# Mutations in a minibinder against FliW

The target was the flagellar assembly factor FliW from Paenibacillus.

Target sequence: MNVDSPVFLFDQGIPGFENLRQFIFLEIEGNIPMRLMKSLEDQHISLLVVSPFFIYPEYEWELSEPVKQELLIKTEADVEVWSIVTLPAEPSQATLNLLAPLVLNRNEKVGKQLILHDSTYSSRAPLIRA

Starting binder sequence: PLSKTQKKILLFLSFLVKAIKRYEENGGGGDDDVYNSVVIPDDDDYEFLYEFSIDKNGNLDVRARPVRRRRRRRRR

Computed backbone of the complex, before any changes:
């Protein structure tokens, strides 16, 4: 067992995969702002995630104090944000979920998928903005 | 027009979709077969080779390694 990538614990899983709690995020080199989010518990599960700030620089929202406490977040340097990509047959029609970001504490190795209930962000925002 | 980053993402996704289609057309394929690859420029001096492999369980893997671009010689 040679897991050099840190394992992130999603204590409540993620919607649709509530029984999967241990994930790694595999880096894709070459200035591609994406990772492969892989379950250690179910090898059939690989999700493509993207840094939403690279696609939507205007993307912003406040992290609530209860979420900061749940994720042990002390400073902004602790925080990583990723959006799950839906990849259809036509790649120019790919979307990312801005409504429900994945929030990680990179130091404590925990994460949670949030739902931004008070926002107007789309769960199916265009990944290719032309 | 698309930015440089968006063009890279679109190209990367295009070859990923083709890899998935090839995997599906081959009835799930064999163990850790590479179903597509693409060289994508990162900057003027480097390109990255991306290989898209999918195992018999449908588990996707992406390997990336840098390759050096040869500079074009100027004419006299």
């Amino acid at each position: 067992m040679n897991v050099d990538s840190p394992v992130f614990l999603f204590d409540q899983g993620i919607p649709g995969f509530e029984n999967l709690r241990q994930f790694i995020f595999l880096e894709i080199e070459g200035n591609i702002p994406m990772r492969l989010m892989k379950s250690l518990e179910d090898q059939h599960i690989s999700l493509l995630v993207v840094s939403p700030f690279f696609i939507y620089p205007e993307y912003e929202w406040e992290l609530s104090e209860p979420v900061k406490q749940e994720l042990l977040i002390k400073t902004e340097a602790d925080v990583e944000v990723w959006s799950i990509v839906t990849l259809p047959a036509e790649p120019s029609q790919a979307t990312l979920n801005l409504l429900a970001p994945l929030v990680l504490n990179r130091n404590e190795k925990v994460g949670k998928q949030l739902i931004l209930h008070d926002s107007t962000y789309s769960s199916r925002a265009p990944l290719i903005r032309a | 027009p698309l930015s440089k980053t968006q063009k890279k993402i679109l190209l990367f996704l295009s070859f990923l979709v083709k890899a998935i289609k090839r995997y599906e057309e081959n009835g799930g394929g064999g163990d850790d077969d590479v179903y597509n690859s693409v060289v994508i420029p990162d900057d003027d001096d480097y390109e990255f080779l991306y290989e898209f492999s999918i195992d018999k369980n449908g588990n996707l893997d992406v390997r990336a390694r840098p390759v050096r671009r040869r500079r074009r010689r100027r004419r006299r």

All structures and binding effects described here were computed, and however plausible, they remain unmeasured predictions.

## The binder's helix and the target's 87–91 loop

The first step, V17R in the binder's helix, ranked better than the starting design and became the parent. Valine had lain against the target's L87, A89 and P91. Arginine kept those contacts, reached P88 and formed a hydrogen bond to its backbone. The residue probably suited this loop because its aliphatic stem can cover nonpolar side chains while its tip donates to a backbone carbonyl.

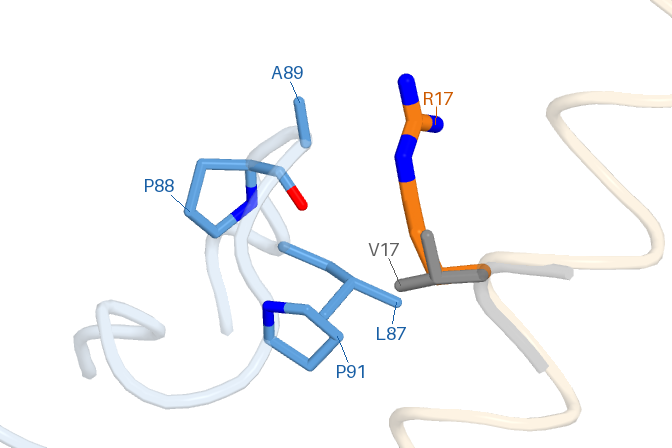
V17R beside target L87, P88, A89 and P91, with the old side chain in gray, the new one in orange and target residues in blue. In every panel, a dashed line is a polar contact in that particular model; the text counts only contacts that most of the models share.

R17V/V39A/Y50F/V67I ranked far worse, and the variant could not be placed reliably on the target. It gave up the arginine's bond to P88 and the hydroxyl of binder Y50, a strand residue that had hydrogen-bonded to the backbone of target E29 and G30. Binder V39 and V67 had made no lasting contact. Since the starting design also had V17, that reversion alone seemed unlikely to explain the whole loss.

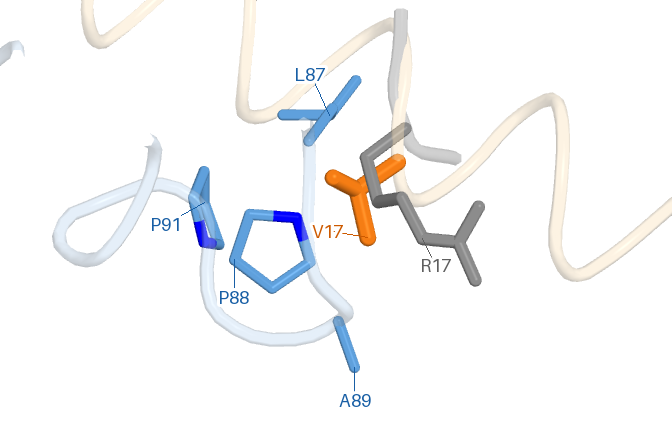
R17V with target L87, P88, A89 and P91.

The single helix mutation F12H also ranked far worse than the parent. Phenylalanine had rested on a hydrophobic patch formed by target I28, I32 and M34, whereas the histidine variant had no dependable binding geometry. A smaller, polar ring was probably a poor match for side chains that offer little hydrogen bonding.

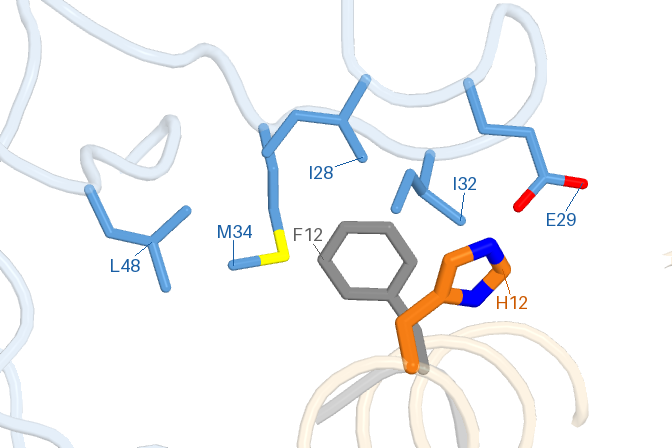
F12H among target I28, E29, I32, M34 and L48.

## The strands and the middle of the helix

F48Y/V62I, in the binder's second and third strands, ranked better and was carried forward. Tyrosine lay against target E29 and G30 just as phenylalanine had. At binder position 62, valine had touched target I28 in the parent, while isoleucine spanned I28 and L36. The extra carbon may have filled this nonpolar site more fully, although neither mutation was tested alone.

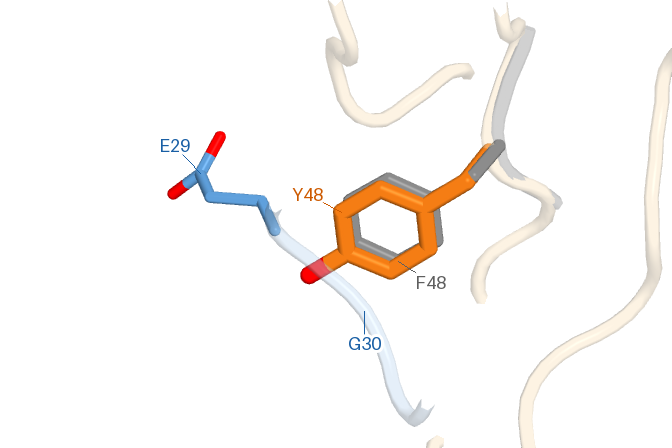
F48Y next to target E29 and G30.

The next step, S14Q/D61N, ranked far worse. In the helix, glutamine touched target P91 as serine had, and on the third strand, asparagine lost the aspartate's marginal contact with target L36. Nearby, binder N59 lost its hydrogen bond to target K38, and binder L60 and I62 lost contact with target S46 and I28, respectively. The strand may have shifted, but the small changes at the mutated sites did not explain so large a drop.

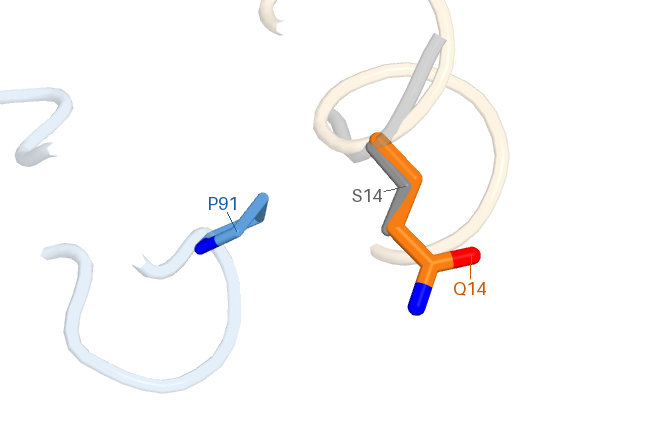
S14Q beside target P91.

With L13F in the helix, the design ranked worse than the parent. Leucine had sat against target M34, L87 and L127, and phenylalanine added L48 and A94. Elsewhere, binder Y50 gained a bond to the backbone of target G30, while binder L2 and L60 lost contact with target A130 and S46. The rigid ring may have crowded the pocket, so that touching more residues did not mean a better fit.

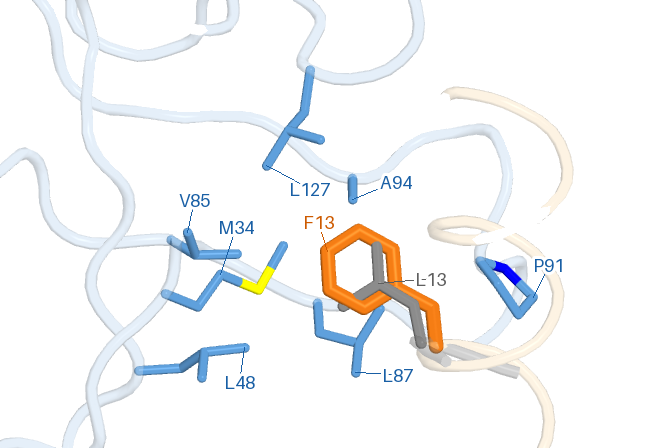
L13F surrounded by target M34, L48, V85, L87, P91, A94 and L127.

One helical turn further on, L16I ranked far worse. Both isomers touched target L87, but the third strand lost its contacts from L60, I62 and A64 to target S46, L36 and E29, despite some gains elsewhere. Isoleucine branches close to the backbone and favors helices less than leucine does, which may have altered how the helix and strands sat together.

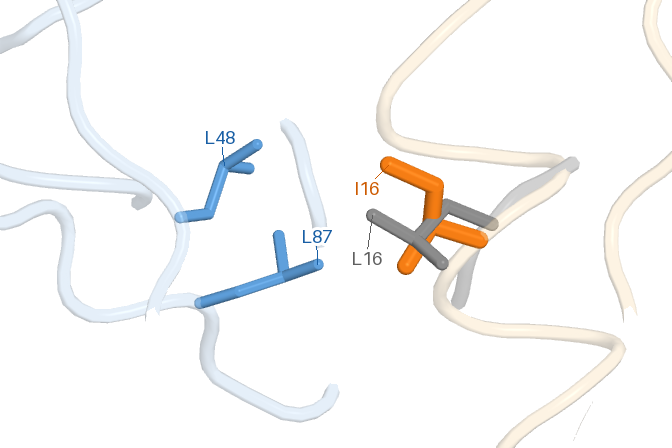
L16I near target L48 and L87.

## The binder's N-terminal end and third strand

L2M/Q6H/L16E/D61S ranked far worse and yielded no convincing complex. In the parent, binder L2 had lain against target I128 and A130, while Q6 had only grazed target I128 and R129, and D61 target L36. Placing a charged glutamate where L16 had met target L87 was a plausible cause, though the step did not isolate it.

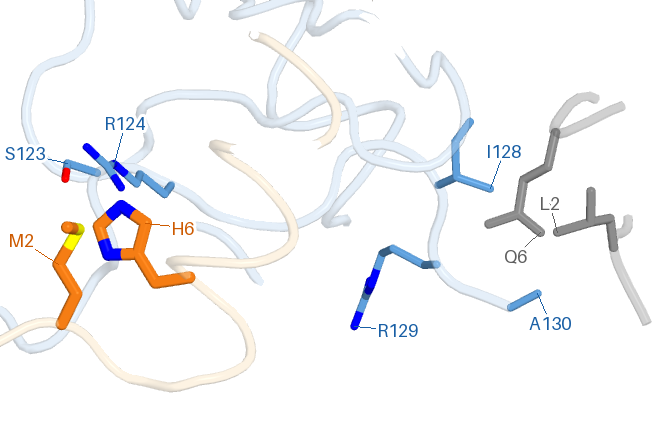
Q6H and L2M, laid onto the parent's pose, near target S123, R124, I128, R129 and A130.

T5Q/K8R/N59A/R63T ranked better and became the parent. Near the start of the helix, threonine had touched target F54. The longer glutamine kept that contact and also reached target N31, hydrogen-bonding to its backbone. Binder position 8 stayed at the fringe of target N31 and I32, and position 63 stayed off the interface.

A59 exchanged the asparagine's bond to target K38 for contact with Q43. Binder L2 and L10 both lost contact with target I128, and L2 with A130 as well. The new backbone bond may have offset these losses, but credit belonged to the set as a whole.

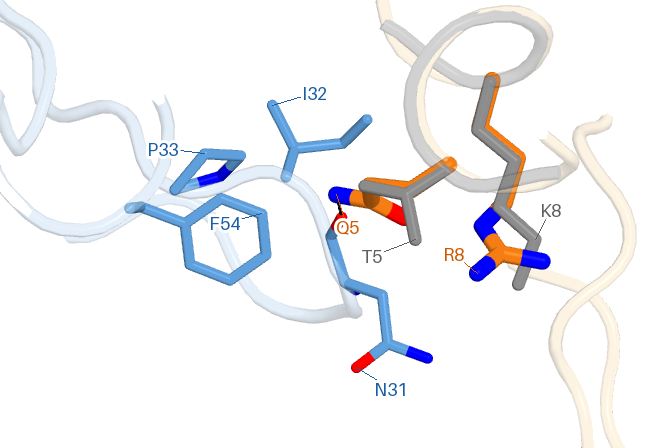
T5Q and K8R with target N31, I32, P33 and F54.

I9N/Y48M/L60F/A64L ranked far worse, leaving the binder's position uncertain. It put a polar amide where binder I9 had met target P33 and removed the ring that lay over target E29 and G30. It also enlarged binder L60, which had touched target L36 and S46 and bonded to K38 through its backbone, and binder A64, which had touched target E29. Lost hydrophobic contact and crowding were both possible causes.

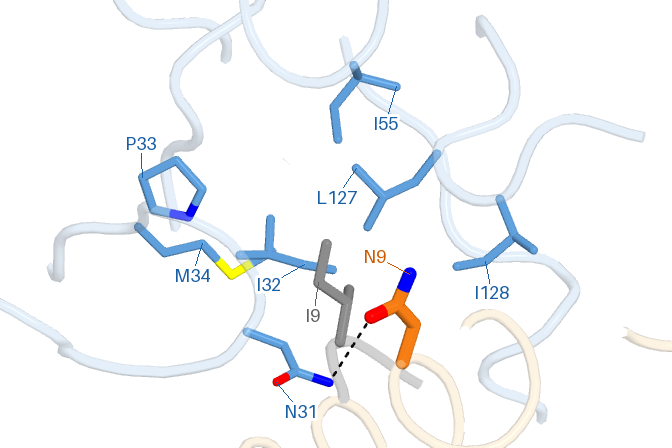
I9N among target N31, I32, P33, M34, I55, L127 and I128.

Restoring two starting residues with Q5T/R17V gave a design that ranked worse. Threonine held no lasting contact where glutamine had engaged target N31 and F54. Valine touched target L87 and A89 but fell short of P88 and P91. Binder L2 and L10 regained their contacts near the target's C-terminus, apparently without making up the difference. The result was consistent with a benefit from longer side chains at one or both positions.

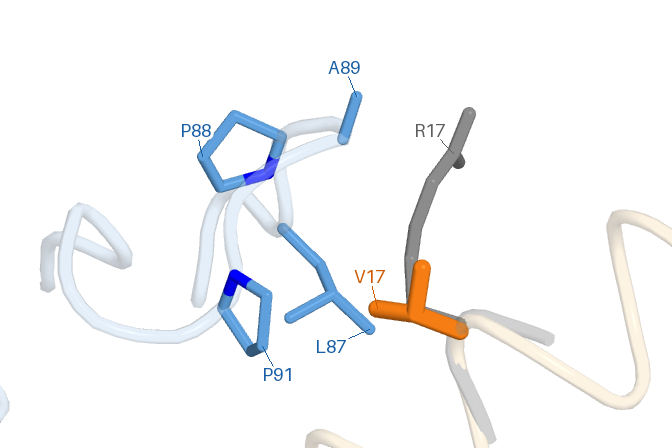
R17V against target L87, P88, A89 and P91.

## Contacts along the target's loops

L2H/R17I/Y50L/N57S ranked far worse, with no well-defined binding mode. Binder L2 had by then only brushed target I128, but the other positions were more engaged. R17 had covered the target's 87–91 loop, Y50 had contacted target I28, I32 and the E29 backbone, and N57 had lain against target H44 with a backbone hydrogen bond. Isoleucine and leucine lack the polar tips of arginine and tyrosine, which may have contributed.

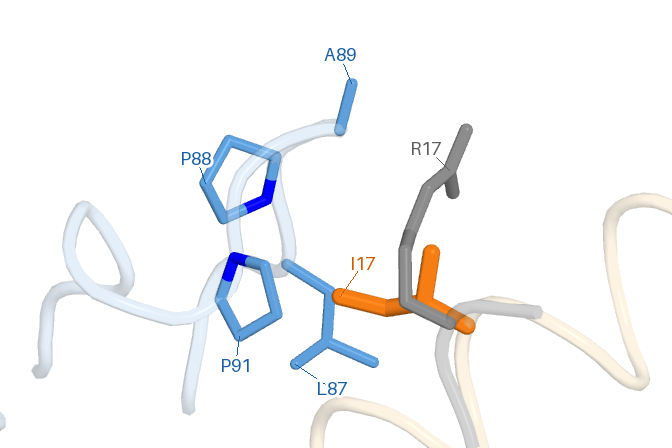
R17I beside target L87, P88, A89 and P91.

S14T/D43S/S53I/V67Q ranked better and was kept as the parent. Threonine, like serine, only skimmed target P91. Binder position 43 lost a faint contact with target N31, and strand positions 53 and 67 made no steady contact before or after. The contacts did not explain the gain, which may have arisen within the binder's own fold.

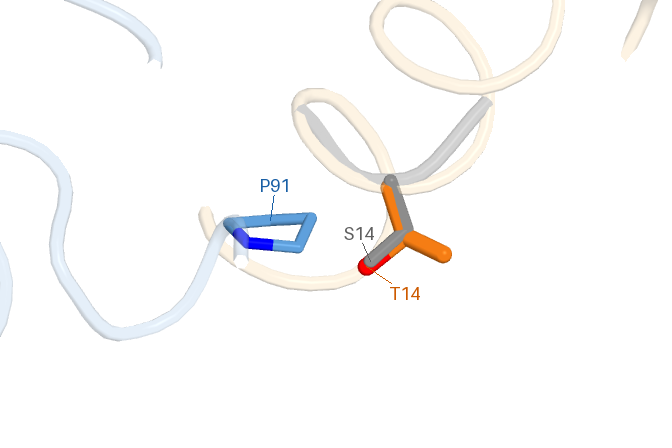
S14T next to target P91.

The step L16P/D42H/I62M/A64L ranked far worse and produced no trustworthy placement. Proline lacks a backbone NH and probably distorted the helix where leucine had met target L87. The step also replaced binder D42, which had hydrogen-bonded to target N31, and changed the strand residues that touched target I28, L36 and E29. Their separate effects could not be resolved.

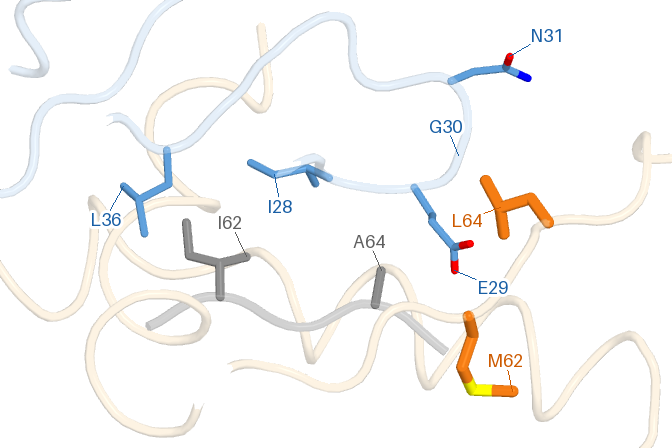
I62M and A64L, laid onto the parent's pose, with target I28, E29, G30, N31 and L36.

R17M/D42S/Y48E/A59G likewise ranked far worse, and its orientation on the target was unresolved. Methionine could not reproduce the arginine's bond to target P88, serine shortened the side chain that had bonded to target N31, and glycine removed the methyl that had touched target Q43. Glutamate in place of the Y48 ring may also have been repelled by target E29.

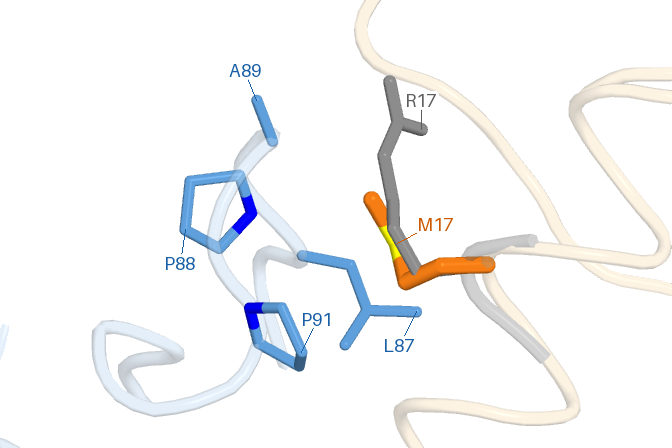
R17M with target L87, P88, A89 and P91.

On its own, Y50T ranked far worse than the parent. Tyrosine had rested on target I28 and I32 and bonded to the E29 backbone, whereas threonine scarcely reached I28 and E29. Binder I9 also lost contact with target I128. A hydroxyl on a short side chain was apparently no substitute for the reach and surface of the aromatic ring.

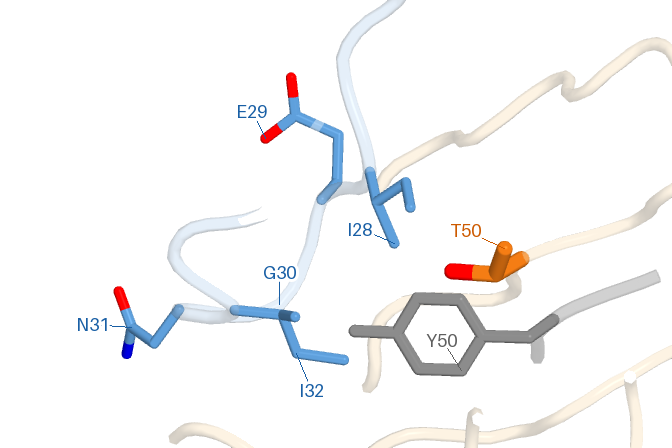
Y50T near target I28, E29, G30, N31 and I32.

## The resulting complex

The best design came from the S14T/D43S/S53I/V67Q step and also carried V17R, F48Y/V62I and T5Q/K8R/N59A/R63T. It ranked far better than the start, and its interface was predicted with confidence.

Final binder sequence: PLSKQQKRILLFLTFLRKAIKRYEENGGGGDDDVYNSVVIPDSDDYEYLYEFIIDKNGALDITARPQRRRRRRRRR

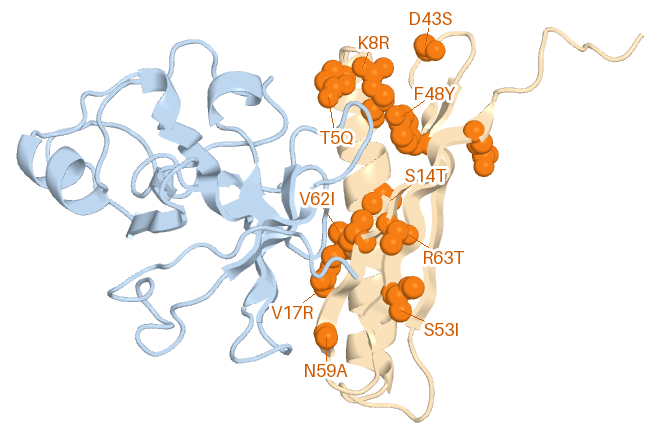
The whole final complex, with the target in pale blue, the binder in pale orange and side chains that differ from the start as orange spheres.

## What FliW wants from a binder

The predictions favored a hydrophobic helix face, with binder F12 on target I28, I32 and M34, L13 on M34 and L87, and L16 on L87. Binder I9 and L10 extended this face to target P33, I128 and P91. At its ends, long polar side chains reached the target backbone: R17 at P88, Q5 at N31 and Q6 at R129. Of these, only R17 was shown to help on its own.

On the strands, the predictions favored tyrosine at position 50, against target I28, I32 and the E29 backbone. The best design also placed Y48 over target E29 and G30, L60 and I62 on L36, and a small A64 beside E29. Binder D42 hydrogen-bonded to target N31, and the backbones of N57 and L60 bonded to target H44 and K38.

The clearest things to avoid were a polar ring at binder position 12, a bulky ring at 13, isoleucine at 16 and a short side chain at 50. Charge or proline at 16, a polar residue at 9, an acid at 48 and larger residues at 60 and 64 were also suspect, but appeared only in combinations.